The starting design was a 90-residue minibinder that sat against the chemotaxis protein CheW, pairing its first strand with a strand of the target.

Target sequence: MTALSILENRAVASAAPPEVLTSTLGGQEYGIDILAVQEIRRYEAPTRIANAASHLLGIVNLRGVIVPIVDLRRSMGLPAEHGASTVTVIVNVGARTVGLVVDEVSDVVTLDPEQIQPRPSLGNGASADFIVGFATVAGAEGPRMLLLLDLEALLRDF

Starting binder: GKLTVYARELRMDTDDGDEPAYVLRIVFEEDGRERTKSSLPRSESEVASPDGLQDLLRRYAPNVVLTDRNIDFDALLSGEEVEIEAYVQQ

Here is the predicted structure of the unmutated complex.
């Protein structure tokens, strides 16, 4: 660990939320800033929008407010599949409200800065723009990895 | 020792309609350090009793045991910080 790597890790840890709602998408576990979460709903098929961004599934009318719905499966190149556990997590970031479709929600975990690592910049992943970093957390079957969502980046085009 | 608890309300849809749920933030001292843990969203019935709160502690702060069961749950559910008497096992 070089001095530059230590400084990079501390910067990523400062940007990452200290507490996350864990959610599953395509067998991979993600962390969503719990303070951004306003509502958890069972999945409702959104109204589709022509020429929408690849990860935008559509919109729903939520008590008179039009909320865009992002399907992270599309962002990650996964098949569009929705099951009995599928939920929409309504998040606020600044003045914007967006729904995130995930396969299920699991837990809330608290992250120490030392658990958080920056994402390697060497890969060519489609989802790389939406990830702040990743964290290793304890689990019942041993350590597990969370990909920490960058909600600001995810919502930048909306 | 003391345990500070704060509840943040969010909305969850259920078979019976939209209902409030609560993310409990639990702050306590362990080994001379302040620890903070948050729970999964829980129903009012899960969080607004001494037994329910102890069950949450078993998962999120297993070394903390409530020693006073006279807890102001009305204050907790309204979003106020509540201090609760507790023993923290080293």
């Amino acid at each position: 660990m070089t001095a530059l790597s230590i400084l990079e890790n501390r910067a990523v840890a400062s940007a990452a939320p200290p507490e996350v709602l864990t959610s599953t998408l395509g067998g991979q576990e993600y962390g969503i800033d719990i303070l951004a979460v306003q509502e958890i709903r069972r999945y409702e098929a959104p109204t589709r929008i022509a020429n929408a961004a690849s990860h935008l599934l559509g919109i729903v009318n939520l008590r008179g407010v039009i909320v865009p719905i992002v399907d992270l499966r599309r962002s990650m190149g996964l098949p569009a599949e929705h099951g009995a556990s599928t939920v929409t997590v309504i998040v606020n970031v600044g003045a914007r409200t967006v729904g995130l479709v995930v396969d299920e929600v699991s837990d809330v975990v608290t992250l120490d800065p030392e658990q958080i690592q920056p994402r390697p910049s060497l890969g060519n992943g489609a989802s790389a723009d939406f990830i702040v970093g990743f964290a290793t957390v304890a689990g019942a079957e041993g350590p597990r990895m969370l990909l920490l969502l960058d909600l600001e980046a995810l919502l930048r085009d909306f | 020792g003391k345990l500070t608890v704060y509840a943040r309300e969010l909305r969850m849809d259920t078979d019976d309609g939209d209902e409030p749920a609560y993310v409990l933030r639990i702050v306590f001292e362990e080994d001379g350090r302040e620890r903070t843990k948050s729970s999964l969203p829980r129903s009012e019935s899960e969080v607004a009793s001494p037994d329910g709160l102890q069950d949450l502690l078993r998962r999120y702060a297993p070394n903390v045991v409530l020693t006073d069961r006279n807890i102001d749950f009305d204050a907790l559910l309204s979003g106020e910080e509540v201090e609760i008497e507790a023993y923290v096992q080293q």

All structures and outcomes here came from computational prediction, so real binding may differ.

Binder R11 and D13 made the backbone pairing with target Q38 and I40, while binder R8 hydrogen-bonded to the target backbone nearby. On a second patch, binder L40, R59 and Y60 gathered around target D107. Each trial was compared with the reference, meaning the best design up to that point. All mutations were in the binder.

Trial 1 was K37T+S39W+L40R. K37 and S39 only grazed the target, while loop residue L40 rested on target S106 and D107. The binder ended up with far worse predicted binding and no reliable pose. Putting a charge in place of the leucine may have hurt, but the three effects could not be separated.

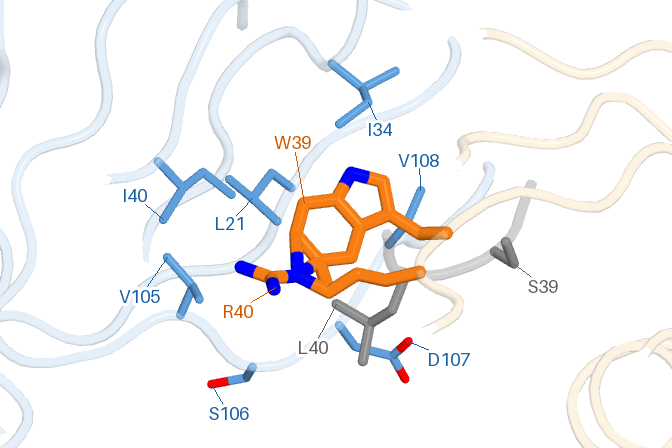
L40R and S39W overlaid on the earlier pose near target L21 and V105 to V108, with old side chains gray, new ones orange and target residues blue. Only one of the repeated predictions is pictured each time, with dashes for its possible hydrogen bonds; the text goes by what most predictions agree on, which may be fewer bonds.

Trial 2, Y60W, replaced a helix tyrosine that hydrogen-bonded to target D107. This binder was predicted to engage CheW less tightly than the reference. Its placement was uncertain, but the bulkier indole probably could not reproduce the hydroxyl's bond.

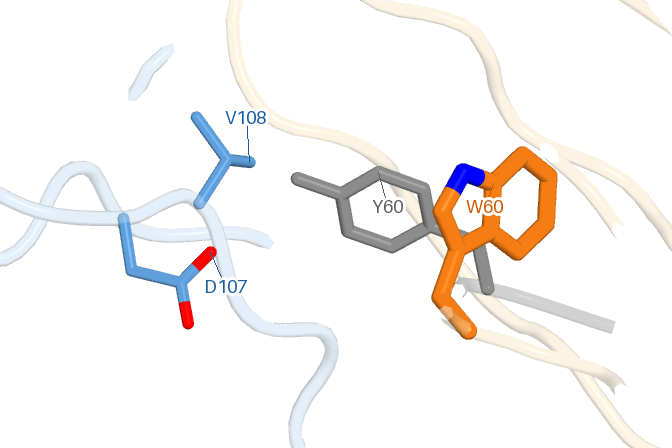
Y60W beside target D107 and V108.

Trial 3 was D13E+K37R+E44R. D13 formed a salt bridge with target R42, K37 brushed target E19 and T110, and E44 had no lasting contact. The expected effect on affinity was beneficial, and this became the reference. E13 kept the backbone pairing and bridged to target R41, so its longer reach may have helped, although it was never tested alone.

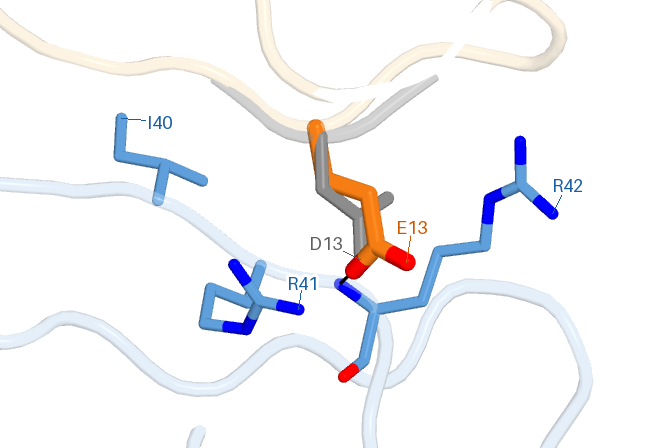
D13E beside target I40, R41 and R42.

Trial 4, Y60L, removed the ring and hydroxyl that met target D107. The modelled binder ended up binding far worse. L60 made no stable contact, suggesting that a shorter, nonpolar side chain had little to offer the aspartate.

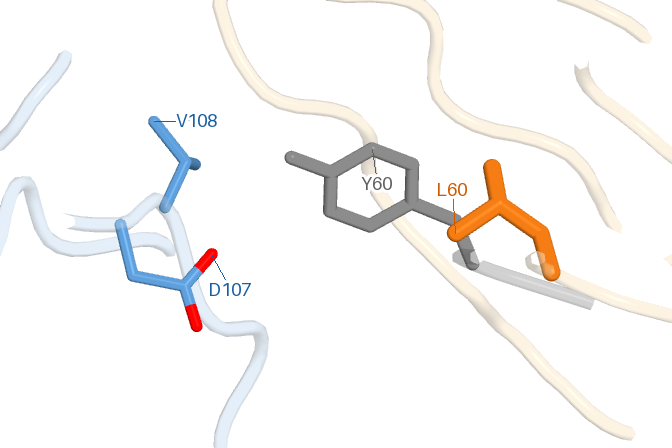
Y60L near target D107 and V108.

Trial 5 was R8M+D15Y+V23L+L40F. On the target, R8 bonded to the I34 and V37 backbone, D15 paired with R42, V23 touched I34, and L40 lay against D107 and V108. The variant was predicted to hold on far less tightly than the reference and had no dependable pose. Losing R8's hydrogen bonds was one plausible cause among several.

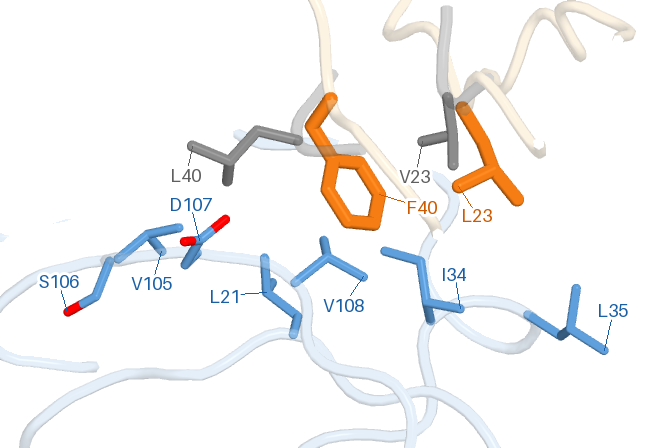
L40F and V23L overlaid on the earlier pose near target I34, D107 and V108.

Trial 6, R37M, changed a third-strand arginine that skimmed target E19 and T110. The computed effect on affinity was detrimental. M37 settled against target T110, but binder R11 lost its salt bridge to target E39. That loss, or less positive charge near target E19, may have outweighed the new packing.

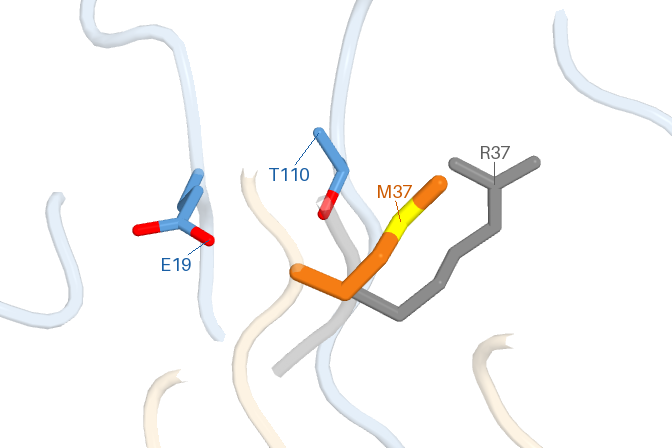
R37M beside target E19 and T110.

Trial 7, R8M+R11H+D15S+Y60F, altered the respective partners of the target's I34/V37 backbone, E39, R42 and D107. Predicted binding ended up far worse, with no trustworthy placement. Giving up so many polar interactions together was probably too costly.

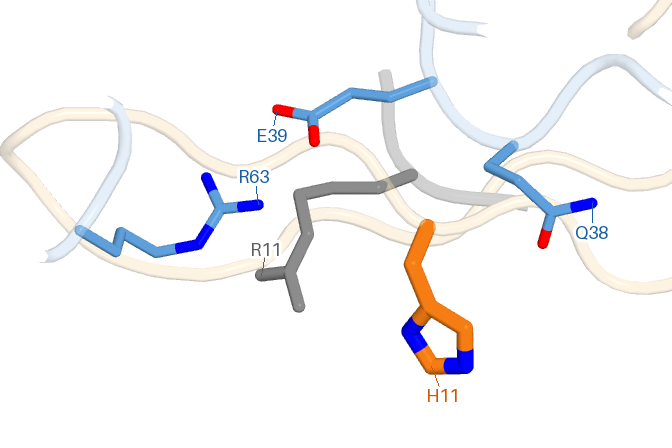
R11H overlaid on the earlier pose near target Q38, E39 and R63.

Trial 8 was L10E+V23I+S38G+L40F. L10 packed against target V37 and Q38, S38 hydrogen-bonded to target E19, and V23 and L40 sat as in trial 5. This binder was expected to engage far less tightly than the reference. No clear pose emerged, though a carboxylate in L10's packing site was a reasonable suspect.

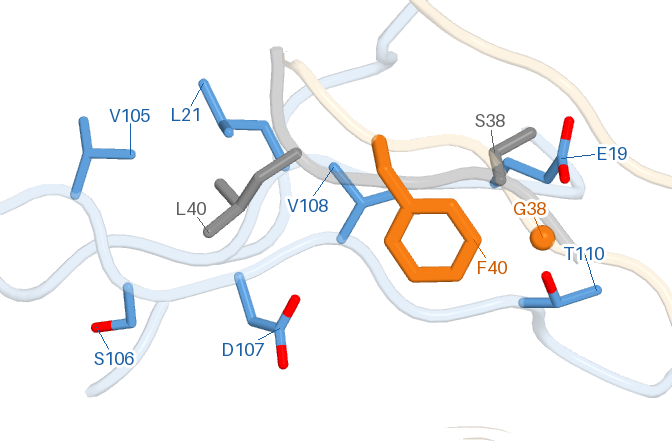
L40F and S38G overlaid on the earlier pose near target E19, D107 and V108.

Trial 9, D16E+E19Q+E34R+D51E, changed four binder residues with no persistent target contact. The predicted effect on affinity was favorable, and all four were carried forward. The new residues made no steady contact either, so the contacts did not explain the gain.

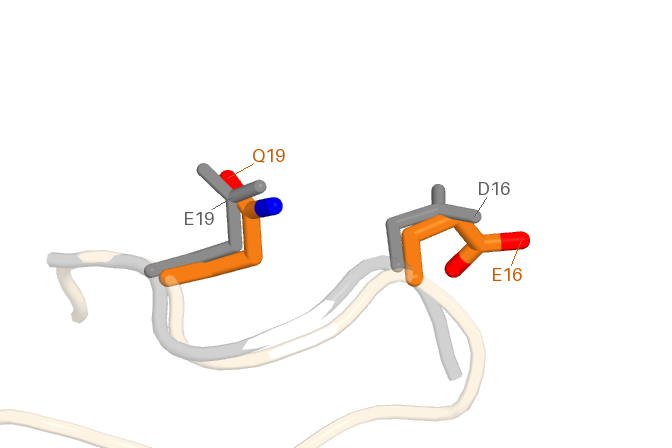
Binder mutations D16E and E19Q, with no target residue close enough to draw.

Trial 10 was R8W+L10V+L40W, replacing the arginine on the target backbone and the leucines against target V37/Q38 and D107/V108. The binder ended up binding worse in the prediction. W40 reached target L21 and V105, but W8 packed without hydrogen bonds, V10 hardly made contact, and R11 lost its bridge to target E39. Extra aromatic surface apparently did not cover those losses.

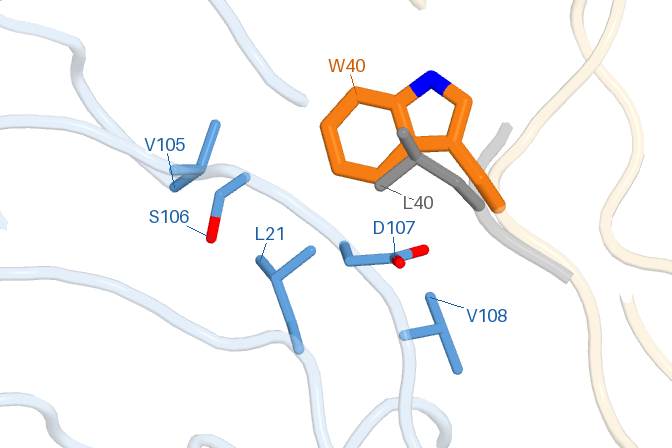
L40W beside target L21 and V105 to V108.

Trial 11 was F28Y+S45A+Y60F+E85D. Of these residues, only Y60 consistently touched the target, at D107. The variant was modelled as binding far less tightly than the reference. F60 lost that contact, and binder L10 and L40 each lost some packing. The missing hydroxyl was the likeliest cause, in line with the single mutations at position 60, though it was not isolated here.

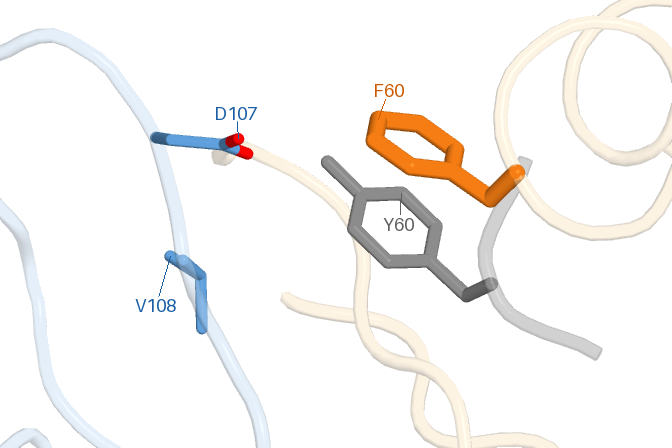
Y60F near target D107 and V108.

Trial 12, R11G, removed a first-strand side chain that formed a salt bridge with target E39 and lay against target R63. The expected effect on affinity was severely detrimental, leaving no convincing pose. Besides giving up those contacts, flexible glycine probably destabilized the strand pairing.

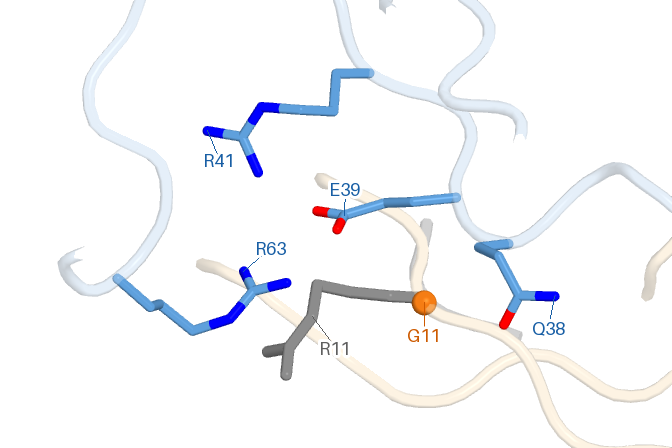
R11G near target Q38, E39, R41 and R63.

Trial 13 was E85D alone, at a fifth-strand position with no steady target contact. Predicted binding ended up about as good as before, and the reference stayed. D85 also remained out of contact, making it an unlikely cause of the drop in trial 11.

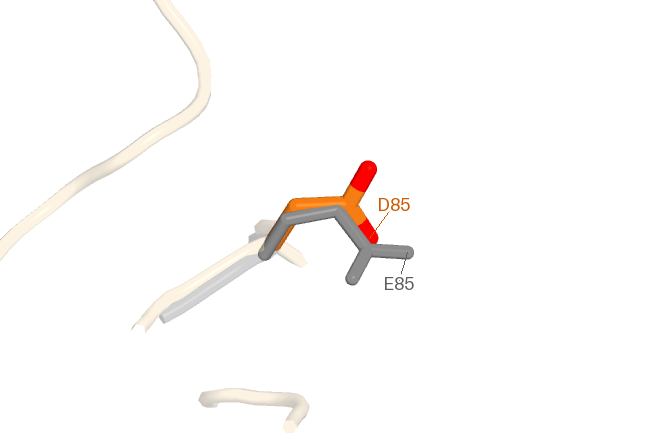
E85D, with no target residue close enough to draw.

Trial 14 was D15Y+R25L+S39T+R59A. R25 and R59 formed salt bridges with target E19 and D107 respectively, while D15 and S39 made only glancing contact in this reference. The binder was predicted to engage far less tightly and could not be placed reliably. Removing two arginines that faced acidic residues was a plausible reason.

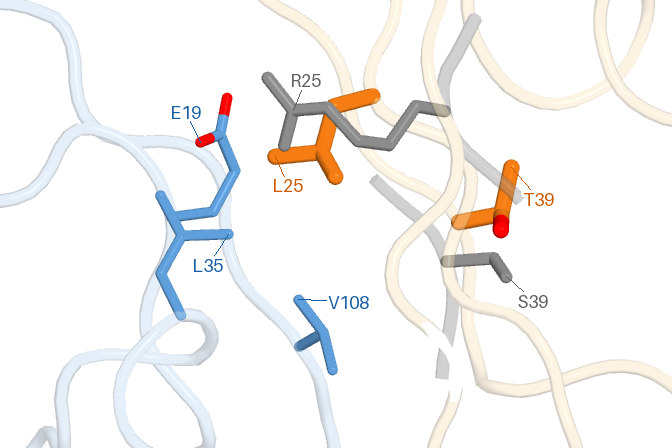
R25L and S39T overlaid on the earlier pose near target E19, L35 and V108.

Trial 15, S38R, replaced a third-strand serine that bonded to target E19 through both backbone and side chain. The computed effect on affinity was beneficial, giving a new reference. R38 kept the backbone bond, took over the salt bridge to target E19 from binder R25, and reached target L35. Arginine probably suited the site by supplying both a charge and a long stem for packing.

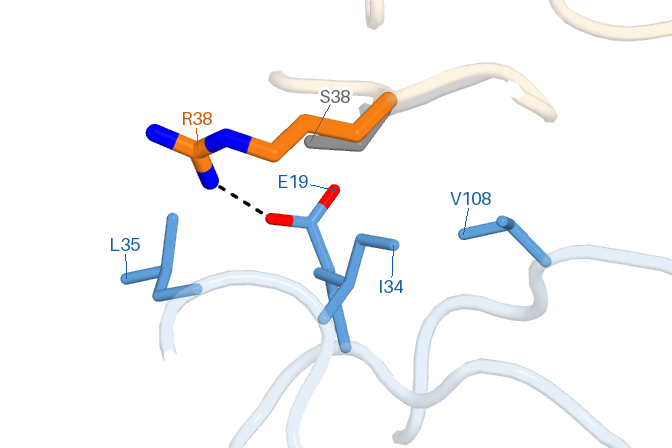
S38R beside target E19, I34, L35 and V108.

Trial 16, R8Q, changed the arginine bonded to the backbone of target I34 and V37. Modelled binding ended up far worse, without a credible pose. Glutamine can donate hydrogen bonds too, but it likely lacked the reach and charge that suit these backbone carbonyls.

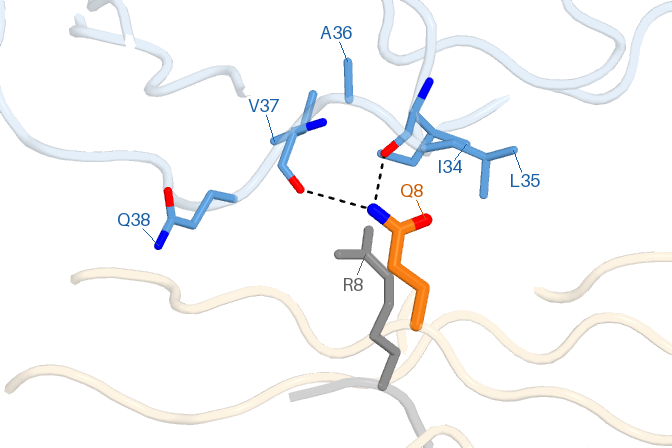
R8Q near target I34 to Q38.

Trial 17 was M12F+R37Y+Y60H. M12 rested on target I40, R37 grazed target E19 and T110, and Y60 bonded to target D107. This binder was expected to engage far less tightly than the reference. Its pose was unresolved, so a disrupted bond to target D107 and crowding at target I40 both remained possible.

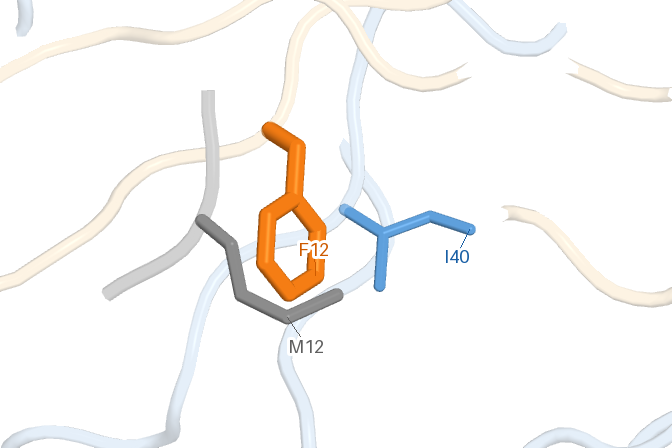
M12F overlaid on the earlier pose beside target I40.

The best design overall came from trial 15 and carried D13E+D16E+E19Q+E34R+K37R+S38R+E44R+D51E. It had a confidently modelled interface and was predicted to bind far better than the start.

Final binder: GKLTVYARELRMETDEGDQPAYVLRIVFEEDGRRRTRRSLPRSRSEVASPEGLQDLLRRYAPNVVLTDRNIDFDALLSGEEVEIEAYVQQ

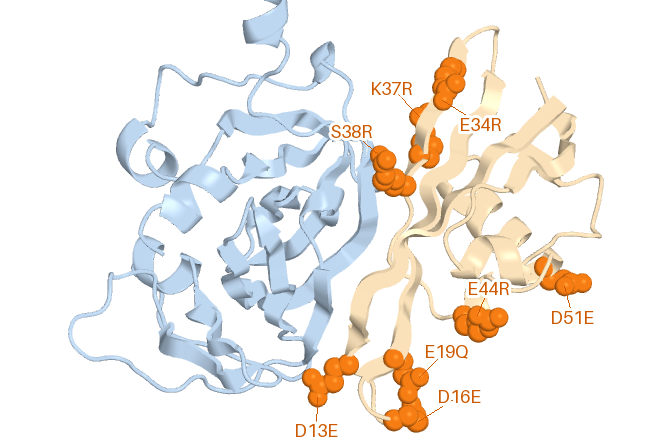
The final complex, with the target pale blue, the binder pale orange and side chains that differ from the start as orange spheres.

The predictions favored a binder strand paired with target Q38 and I40 and held by specific polar side chains. The clearest needs in the binder were arginine at 8 for the target backbone, arginine at 11 for target E39, and tyrosine at 60 for target D107. Near target E19, arginine beat serine at binder position 38 and methionine at 37.

Less directly, they supported acidic side chains at binder positions 13, 15 and 18 facing target R41, R42 and R63, arginine at 59, and moderately sized hydrophobic residues at 10, 12, 23 and 40. They argued against glycine in the pairing strand and against trading hydrogen bonds or salt bridges for hydrophobic bulk.